# Side-chain changes in a minibinder against a gluconokinase

The starting design is a 75-residue minibinder that lays two helices against a GntK/IdnK-type gluconokinase from an unclassified Phenylobacterium.

Target sequence: MTPRTLIVVMGVAGSGKSTVGRAMADRLGLPFVEADDFHSAANREKMAAGRPLDDTDRKPWVASLCATLAESEAPVTVLACSALTPAVRRWLAAGFPGVVRYILLSGSAELIGARLAARRGHLVGQALLESQFAALTPPADALVTDVARPVEAVVAELCAELAEFAPH

Starting design: SNFLSEEDKQEVLERAERLIELAKKKYIAGEISKELAEEVMVAAWEYESAKSKGDDEKQKKLIERLDELEKEVLQ

Backbone model:
């Protein structure tokens, strides 16, 4: 009965999508989903080899994600997903049974590249980061936030902006 | 070969989008499989891509595929 909402925390690899998304979801009492968990083995191999995904690779990924999101009855879900291109965002909107809203974690290539270089086990390396910045087409209706700011400040601001979605 | 007009190609795209809506509803209701719902979404988005690239031969194949999927969804 209540319309469903998907809050997508989007941005390039290393922008903090999972960190910010999980912290925000925890504070608002909302379920959290990680889109990277839905990649095929073939997609994971391609990214580990430093090769960017194309739309043929992404369609099954988004379809699997949307089908799994449809299994939930939760009125609001937080999703960490790069969602870099209009095509991916159109597919999310078409496949999700509800309304999709975007939060763009924005930062310079230098800042985000330094953060990626400091981490181990990440799916995306420096070469893929450059391709992700090239692919990023910010949605006009995104809530944009600067990730150069401390994480706790970013999360507090987003929780204040999205307080209406907290249960009760 | 004469393929569809641009208007007819757009109508196919809109029909594929409606099929996604129907497949979502039926999947949520437990009437079709997760796999069938995923196949509908992928086929519709493949048609979108083929249309944008002007690939008439792939569009023809995908129209046939979408027709088959629609029959399965409507069972």
């Amino acid at each position: 009965m209540t319309p469903r909402t998907l809050i997508v925390v989007m941005g390039v690899a290393g922008s903090g999508k999972s960190t910010v998304g999980r912290a925000m979801a925890d504070r608002l009492g909302l379920p959290f989903v990680e889109a990277d968990d839905f990649h095929s083995a073939a997609n994971r191999e391609k990214m580990a080899a430093g090769r960017p995904l194309d739309d043929t690779d992404r369609k099954p990924w988004v379809a699997s994600l949307c089908a799994t999101l449809a299994e939930s009855e939760a009125p609001v879900t937080v999703l960490a997903c790069s969602a870099l291109t209009p095509a991916v965002r159109r597919w999310l909107a078409a496949g999700f049974p509800g309304v999709v809203r975007y939060i763009l974690l924005s930062g310079s290539a230098e800042l985000i590249g330094a953060r990626l270089a400091a981490r181990r086990g990440h799916l995306v390396g420096q070469a893929l980061l450059e391709s992700q910045f090239a692919a990023l087409t910010p949605p006009a209706d995104a809530l944009v936030t600067d990730v150069a700011r401390p994480v706790e400040a970013v999360v507090a601001e987003l929780c204040a902006e999205l307080a209406e979605f907290a249960p009760h | 070969s004469n393929f569809l007009s641009e208007e007819d190609k757009q109508e196919v795209l809109e029909r594929a989008e409606r099929l996604i809506e129907l497949a979502k509803k039926k999947y949520i209701a437990g009437e079709i499989s997760k796999e069938l719902a995923e196949e509908v979404m992928v086929a519709a988005w493949e048609y979108e891509s083929a249309k944008s690239k002007g690939d008439d031969e792939k569009q023809k194949k995908l129209i046939e595929r979408l027709d088959e999927l629609e029959k399965e969804v409507l069972q």

The binder's helix 2 runs along the target helix spanning K59 to E71 and reaches target R90 and W91. Helix 1 meets target A67, A70 and E71 and the stretch from A94 to P97. All structures and outcomes here are computed predictions; none was measured.

Each variant is compared with the parent sequence, the best design up to that point.

## W45I

Problem: Binder W45, in helix 2, rests against target K59, V62, A63 and W91. What happens with isoleucine there?

Solution: The change is predicted to be very harmful, leaving no reliable binding pose. Isoleucine is probably too small to cover the surface that the indole ring spans.

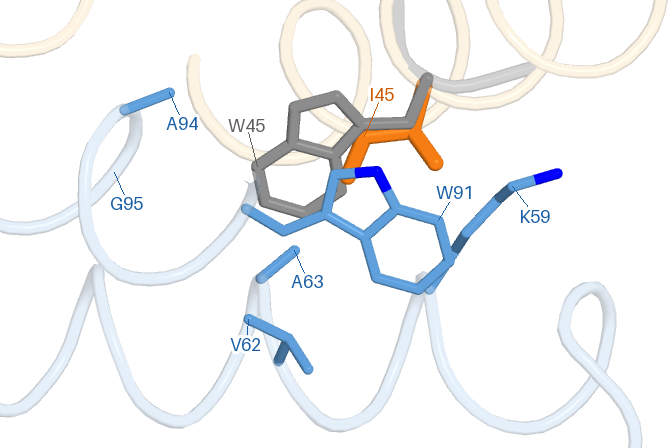
W45I overlaid on the parent's pose, with the old side chain gray, the new one orange, and target K59, V62, A63 and W91 blue. These views use one predicted model apiece and draw its polar contacts as dashes; only those that persist from model to model count as bonds in the text.

## V42Q

Problem: Binder V42, in helix 2, touches target K59 and P60. How does glutamine fare?

Solution: Glutamine is predicted to be strongly harmful, and the binder's placement becomes uncertain. A longer, polar side chain likely suits the nonpolar proline ring and lysine stem poorly.

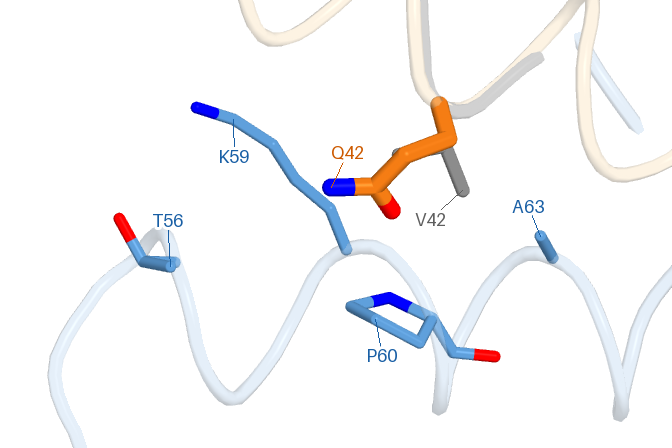
V42Q overlaid on the parent's pose, near target T56, K59, P60 and A63.

## V42N

Problem: Asparagine is shorter than glutamine. What does it do in place of binder V42, against target K59 and P60?

Solution: This too is predicted to be very harmful, with no dependable pose. Length alone seems not to be the issue: an amide here may shed water without finding hydrogen-bond partners.

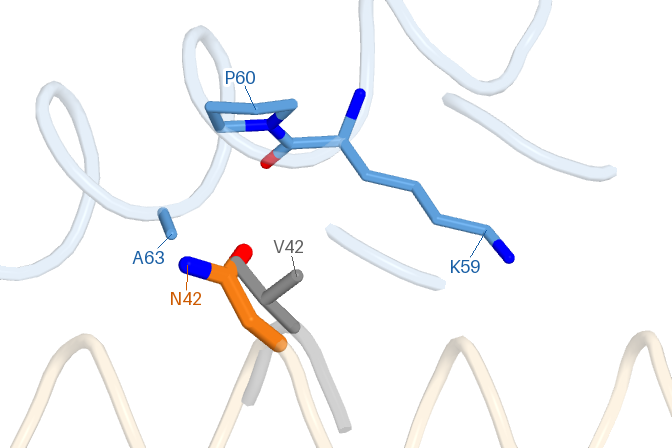
V42N beside target K59, P60 and A63.

## E48H

Problem: Binder E48, in helix 2, forms a salt bridge with target R90 and a hydrogen bond to W91. What follows from histidine?

Solution: The predicted effect is severely harmful, and no clear docking emerges. Mostly neutral histidine presumably gives up the attraction to the positive arginine.

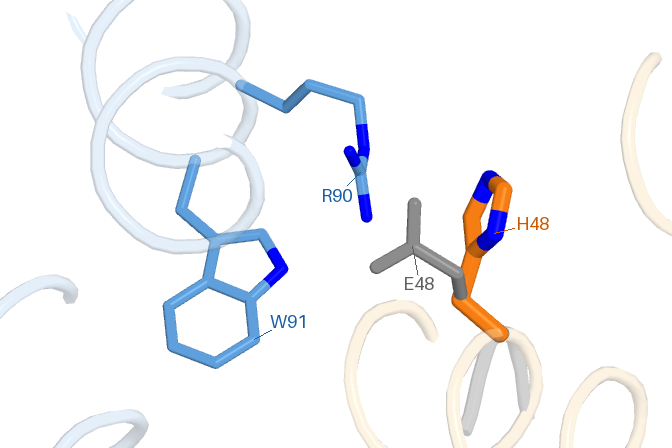
E48H overlaid on the parent's pose, near target R90 and W91.

## V42M

Problem: Methionine, like valine, is nonpolar. How does it serve at binder V42, next to target K59 and P60?

Solution: It is predicted to be very harmful. M42 touches target P60 but not K59, and binder Y27 loses contact with target A67. The longer chain may shift the binder, suggesting that this spot needs compactness as well as nonpolar character.

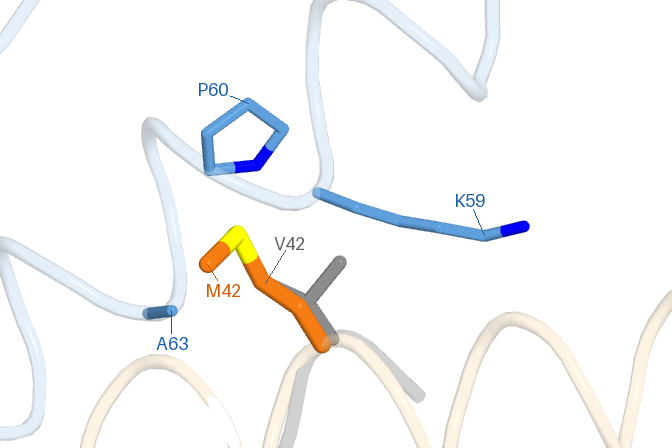
V42M beside target K59, P60 and A63.

## K24E

Problem: Binder K24, in helix 1, hydrogen-bonds to the backbone of target A94 and F96 and lies against G95. What does glutamate do?

Solution: Reversing the charge is predicted to be highly harmful, and the complex cannot be modelled with confidence. Lysine likely donates hydrogen bonds to carbonyls exposed where the target helix ends, which a carboxylate cannot do.

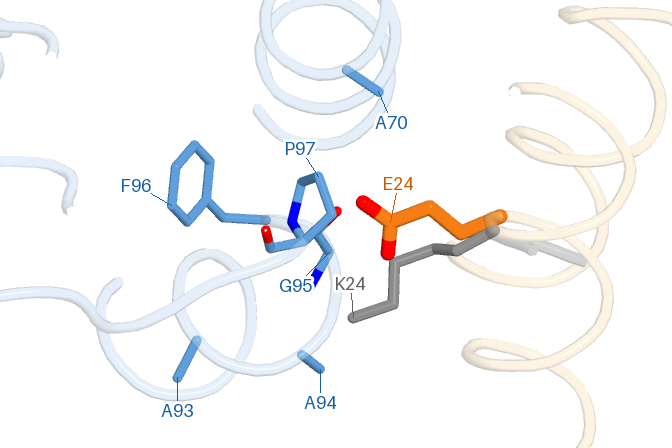
K24E overlaid on the parent's pose, near target A94, G95, F96 and P97.

## S52E

Problem: Binder S52, in helix 2, has no consistent contact with the target. What is the effect of glutamate?

Solution: The change is predicted to be helpful, and this variant becomes the parent sequence. E52 forms a salt bridge with target R90. Its reach and charge probably let it join binder E48 in attracting that arginine.

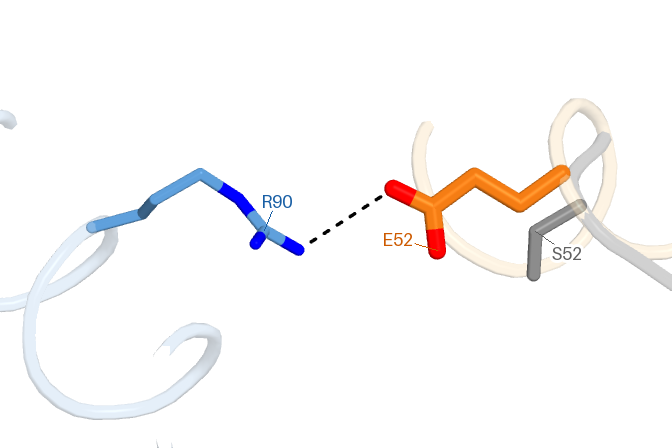
S52E beside target R90.

## E38H

Problem: Binder E38, in helix 2, lies along target A63, S64 and A67. How does histidine compare?

Solution: Histidine is predicted to be very harmful, giving no trustworthy pose. These small target residues allow the helices to approach closely, perhaps leaving too little room for a rigid ring here.

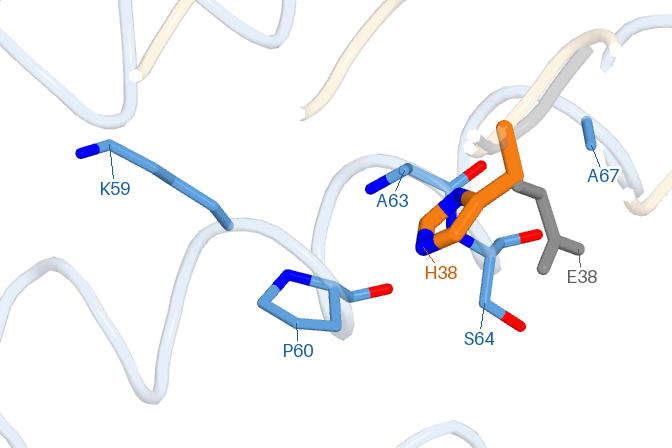
E38H overlaid on the parent's pose, near target A63, S64 and A67.

## E48S

Problem: Binder E48 still engages target R90 and W91. With E52 nearby, what happens when E48 becomes serine?

Solution: A strongly harmful effect is predicted, and the pose is unresolved. Serine is short and uncharged, and binder E52 apparently cannot make up for the missing carboxylate.

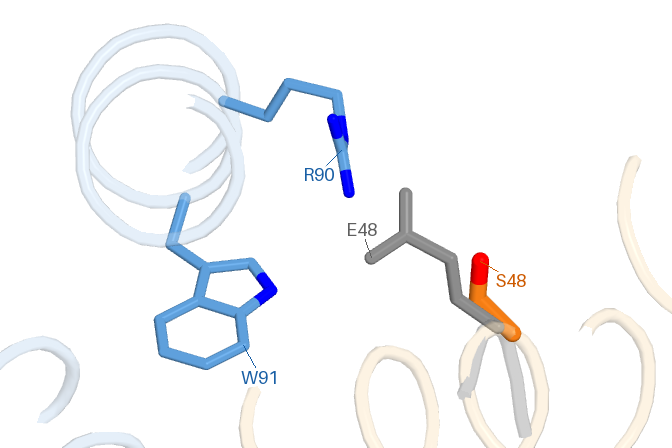
E48S beside target R90 and W91.

## M41I

Problem: Binder M41, in helix 2, sits against target A63 and C66. What does isoleucine bring?

Solution: The swap is predicted to be very harmful, with no reliable placement of the binder. Both residues are nonpolar, so shape is the likely cause: isoleucine branches near the backbone and lacks methionine's reach.

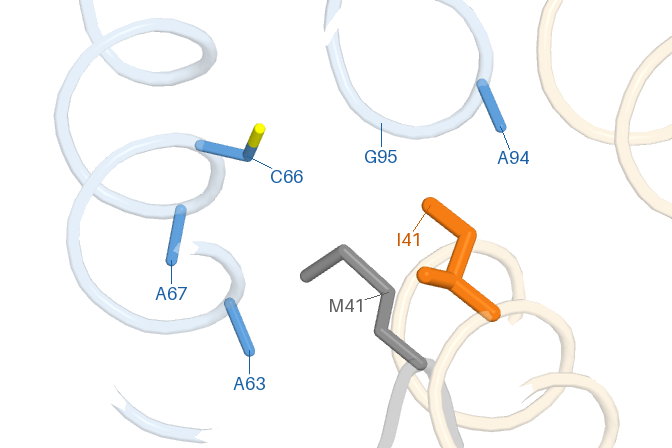
M41I beside target A63, C66 and A67.

## W45I with E52 present

Problem: Binder W45 still contacts target K59, V62, A63 and W91. How does isoleucine fare in the current parent sequence?

Solution: Again it is predicted to be very harmful, and the pose is uncertain. The added salt bridge seems no substitute for tryptophan's broad packing.

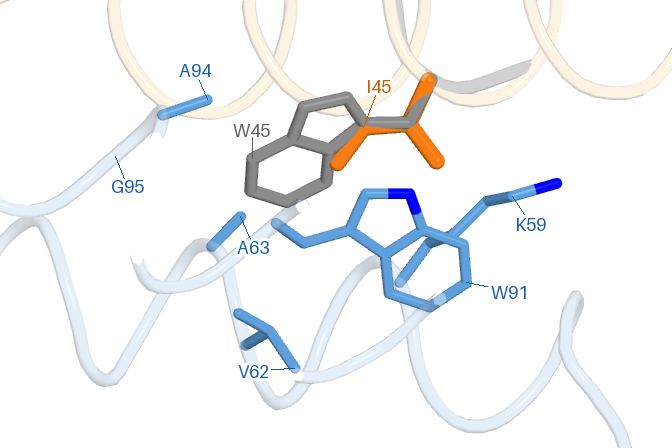
W45I overlaid on the parent's pose, near target K59, V62, A63 and W91.

## Y27L

Problem: Binder Y27, in helix 1, touches target A67 and E71 and hydrogen-bonds to E71. What results from leucine?

Solution: Leucine is predicted to be helpful, so the parent sequence now carries S52E+Y27L. L27 still touches A67 and E71, without the hydrogen bond. Binder K24 gains packing with target P97, binder K34 with target E71, and binder M41 with target A67. The smaller side chain may let both helices settle more snugly.

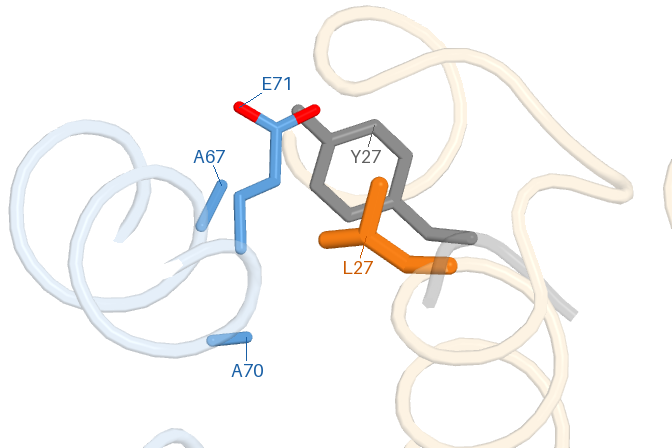
Y27L beside target A67, A70 and E71.

## E38V

Problem: Binder E38 contacts target A63, S64 and A67. What if it becomes valine?

Solution: This is predicted to be harmless but no gain, so the parent sequence stays. V38 touches only A63, and binder K34 loses its packing with target E71. Charge seems dispensable here, and valine may fit where histidine does not, though their parent sequences differ.

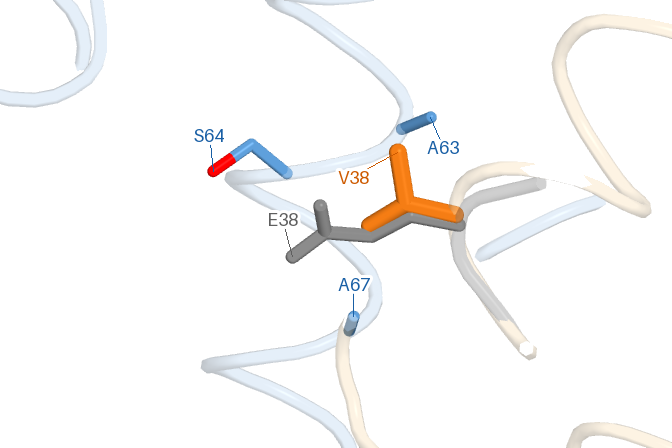
E38V beside target A63, S64 and A67.

## E48D

Problem: Binder E48 pairs with target R90 and hydrogen-bonds to W91. How does the shorter aspartate do?

Solution: Aspartate is predicted to be harmless, ranking about level, and is not kept. D48 makes no lasting target contact, so contacts do not explain the result. Given histidine and serine, negative charge near R90 may be what counts, although those variants also lack L27.

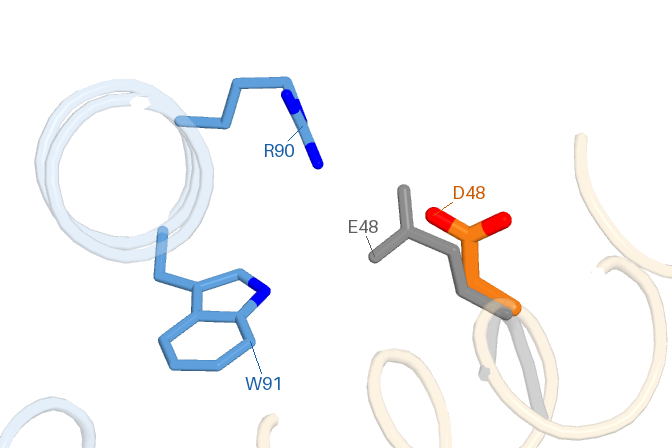
E48D beside target R90 and W91.

## K24Y

Problem: Binder K24 hydrogen-bonds to the backbone of target A94 and F96 and touches G95 and P97. What does tyrosine do?

Solution: Tyrosine is predicted to be harmful. Y24 hydrogen-bonds to the backbone of target C66 and G95 and contacts C66, A70, G95 and P97. However, binder I28 loses target P97, and binder K34 its packing with target E71. The ring probably makes its contacts at its neighbours' expense.

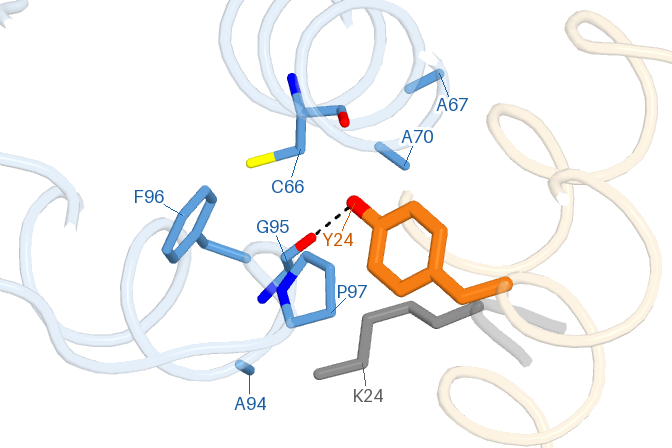
K24Y beside target C66, A70, G95 and P97.

## K34R

Problem: Binder K34, in helix 2, leans on target A67 and E71 and hydrogen-bonds to T68. How does arginine compare?

Solution: The prediction is a harmless, neutral change, and lysine stays. R34 packs against A67 and T68, keeps the hydrogen bond and forms a salt bridge with E71. Either long, positive side chain appears to serve.

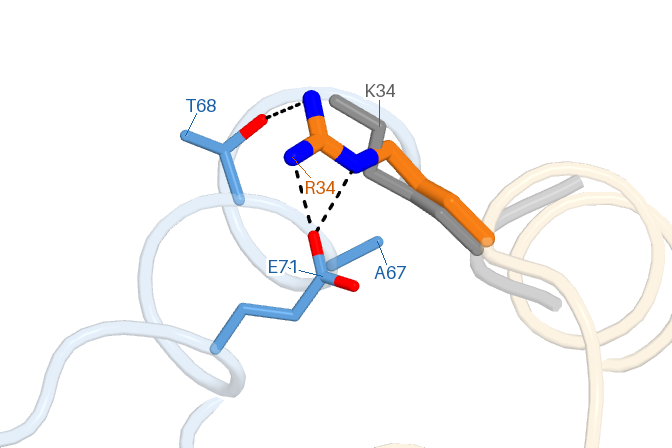
K34R beside target A67, T68 and E71.

## M41Y

Problem: Binder M41 now touches target A63, C66 and A67. What happens with tyrosine?

Solution: Tyrosine is predicted to be harmless, with no real advantage, and is not carried forward. Y41 touches only A63, while binder L27 gains contact with target A70, which may offset the loss. Unlike isoleucine, tyrosine is long and unbranched at its first carbon, though the different parent sequence could also matter.

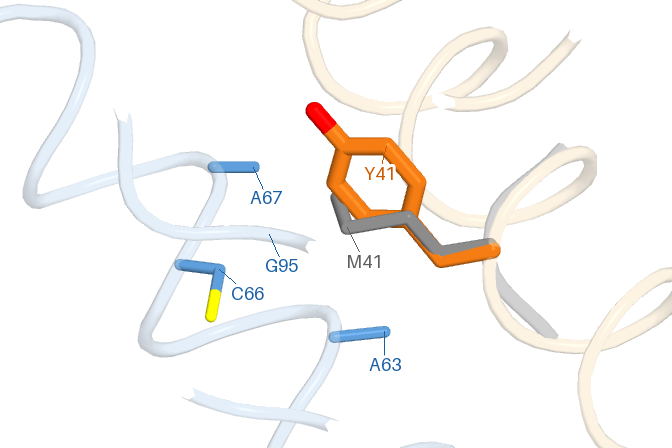
M41Y beside target A63, C66, A67 and G95.

## What this target wants from a binder

The best design is S52E+Y27L, which ranks far above the start and has a confidently predicted interface.

Final design: SNFLSEEDKQEVLERAERLIELAKKKLIAGEISKELAEEVMVAAWEYESAKEKGDDEKQKKLIERLDELEKEVLQ

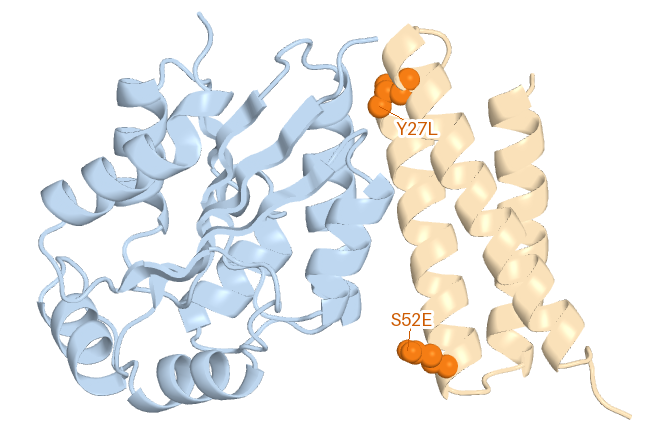
The final complex, with the target pale blue, the binder pale orange, and binder L27 and E52 as orange spheres.

At the centre of the interface, the predictions favor nonpolar packing on the target helix: binder W45 for breadth, compact V42 against target P60, and methionine or tyrosine at binder position 41. They prefer leucine to tyrosine at position 27 and accept glutamate or valine at 38.

Around that centre, they favor binder K24 for the backbone of target A94 and F96, lysine or arginine at binder position 34 near target T68 and E71, and acidic residues at binder positions 48 and 52 near target R90. The E52 salt bridge is not among the final design's steady contacts, so charge there may matter more than a fixed pairing.

In the binder, the predictions argue against isoleucine at 41 or 45, polar or longer residues at 42, histidine at 38, glutamate or tyrosine at 24, and removing the negative charge at 48.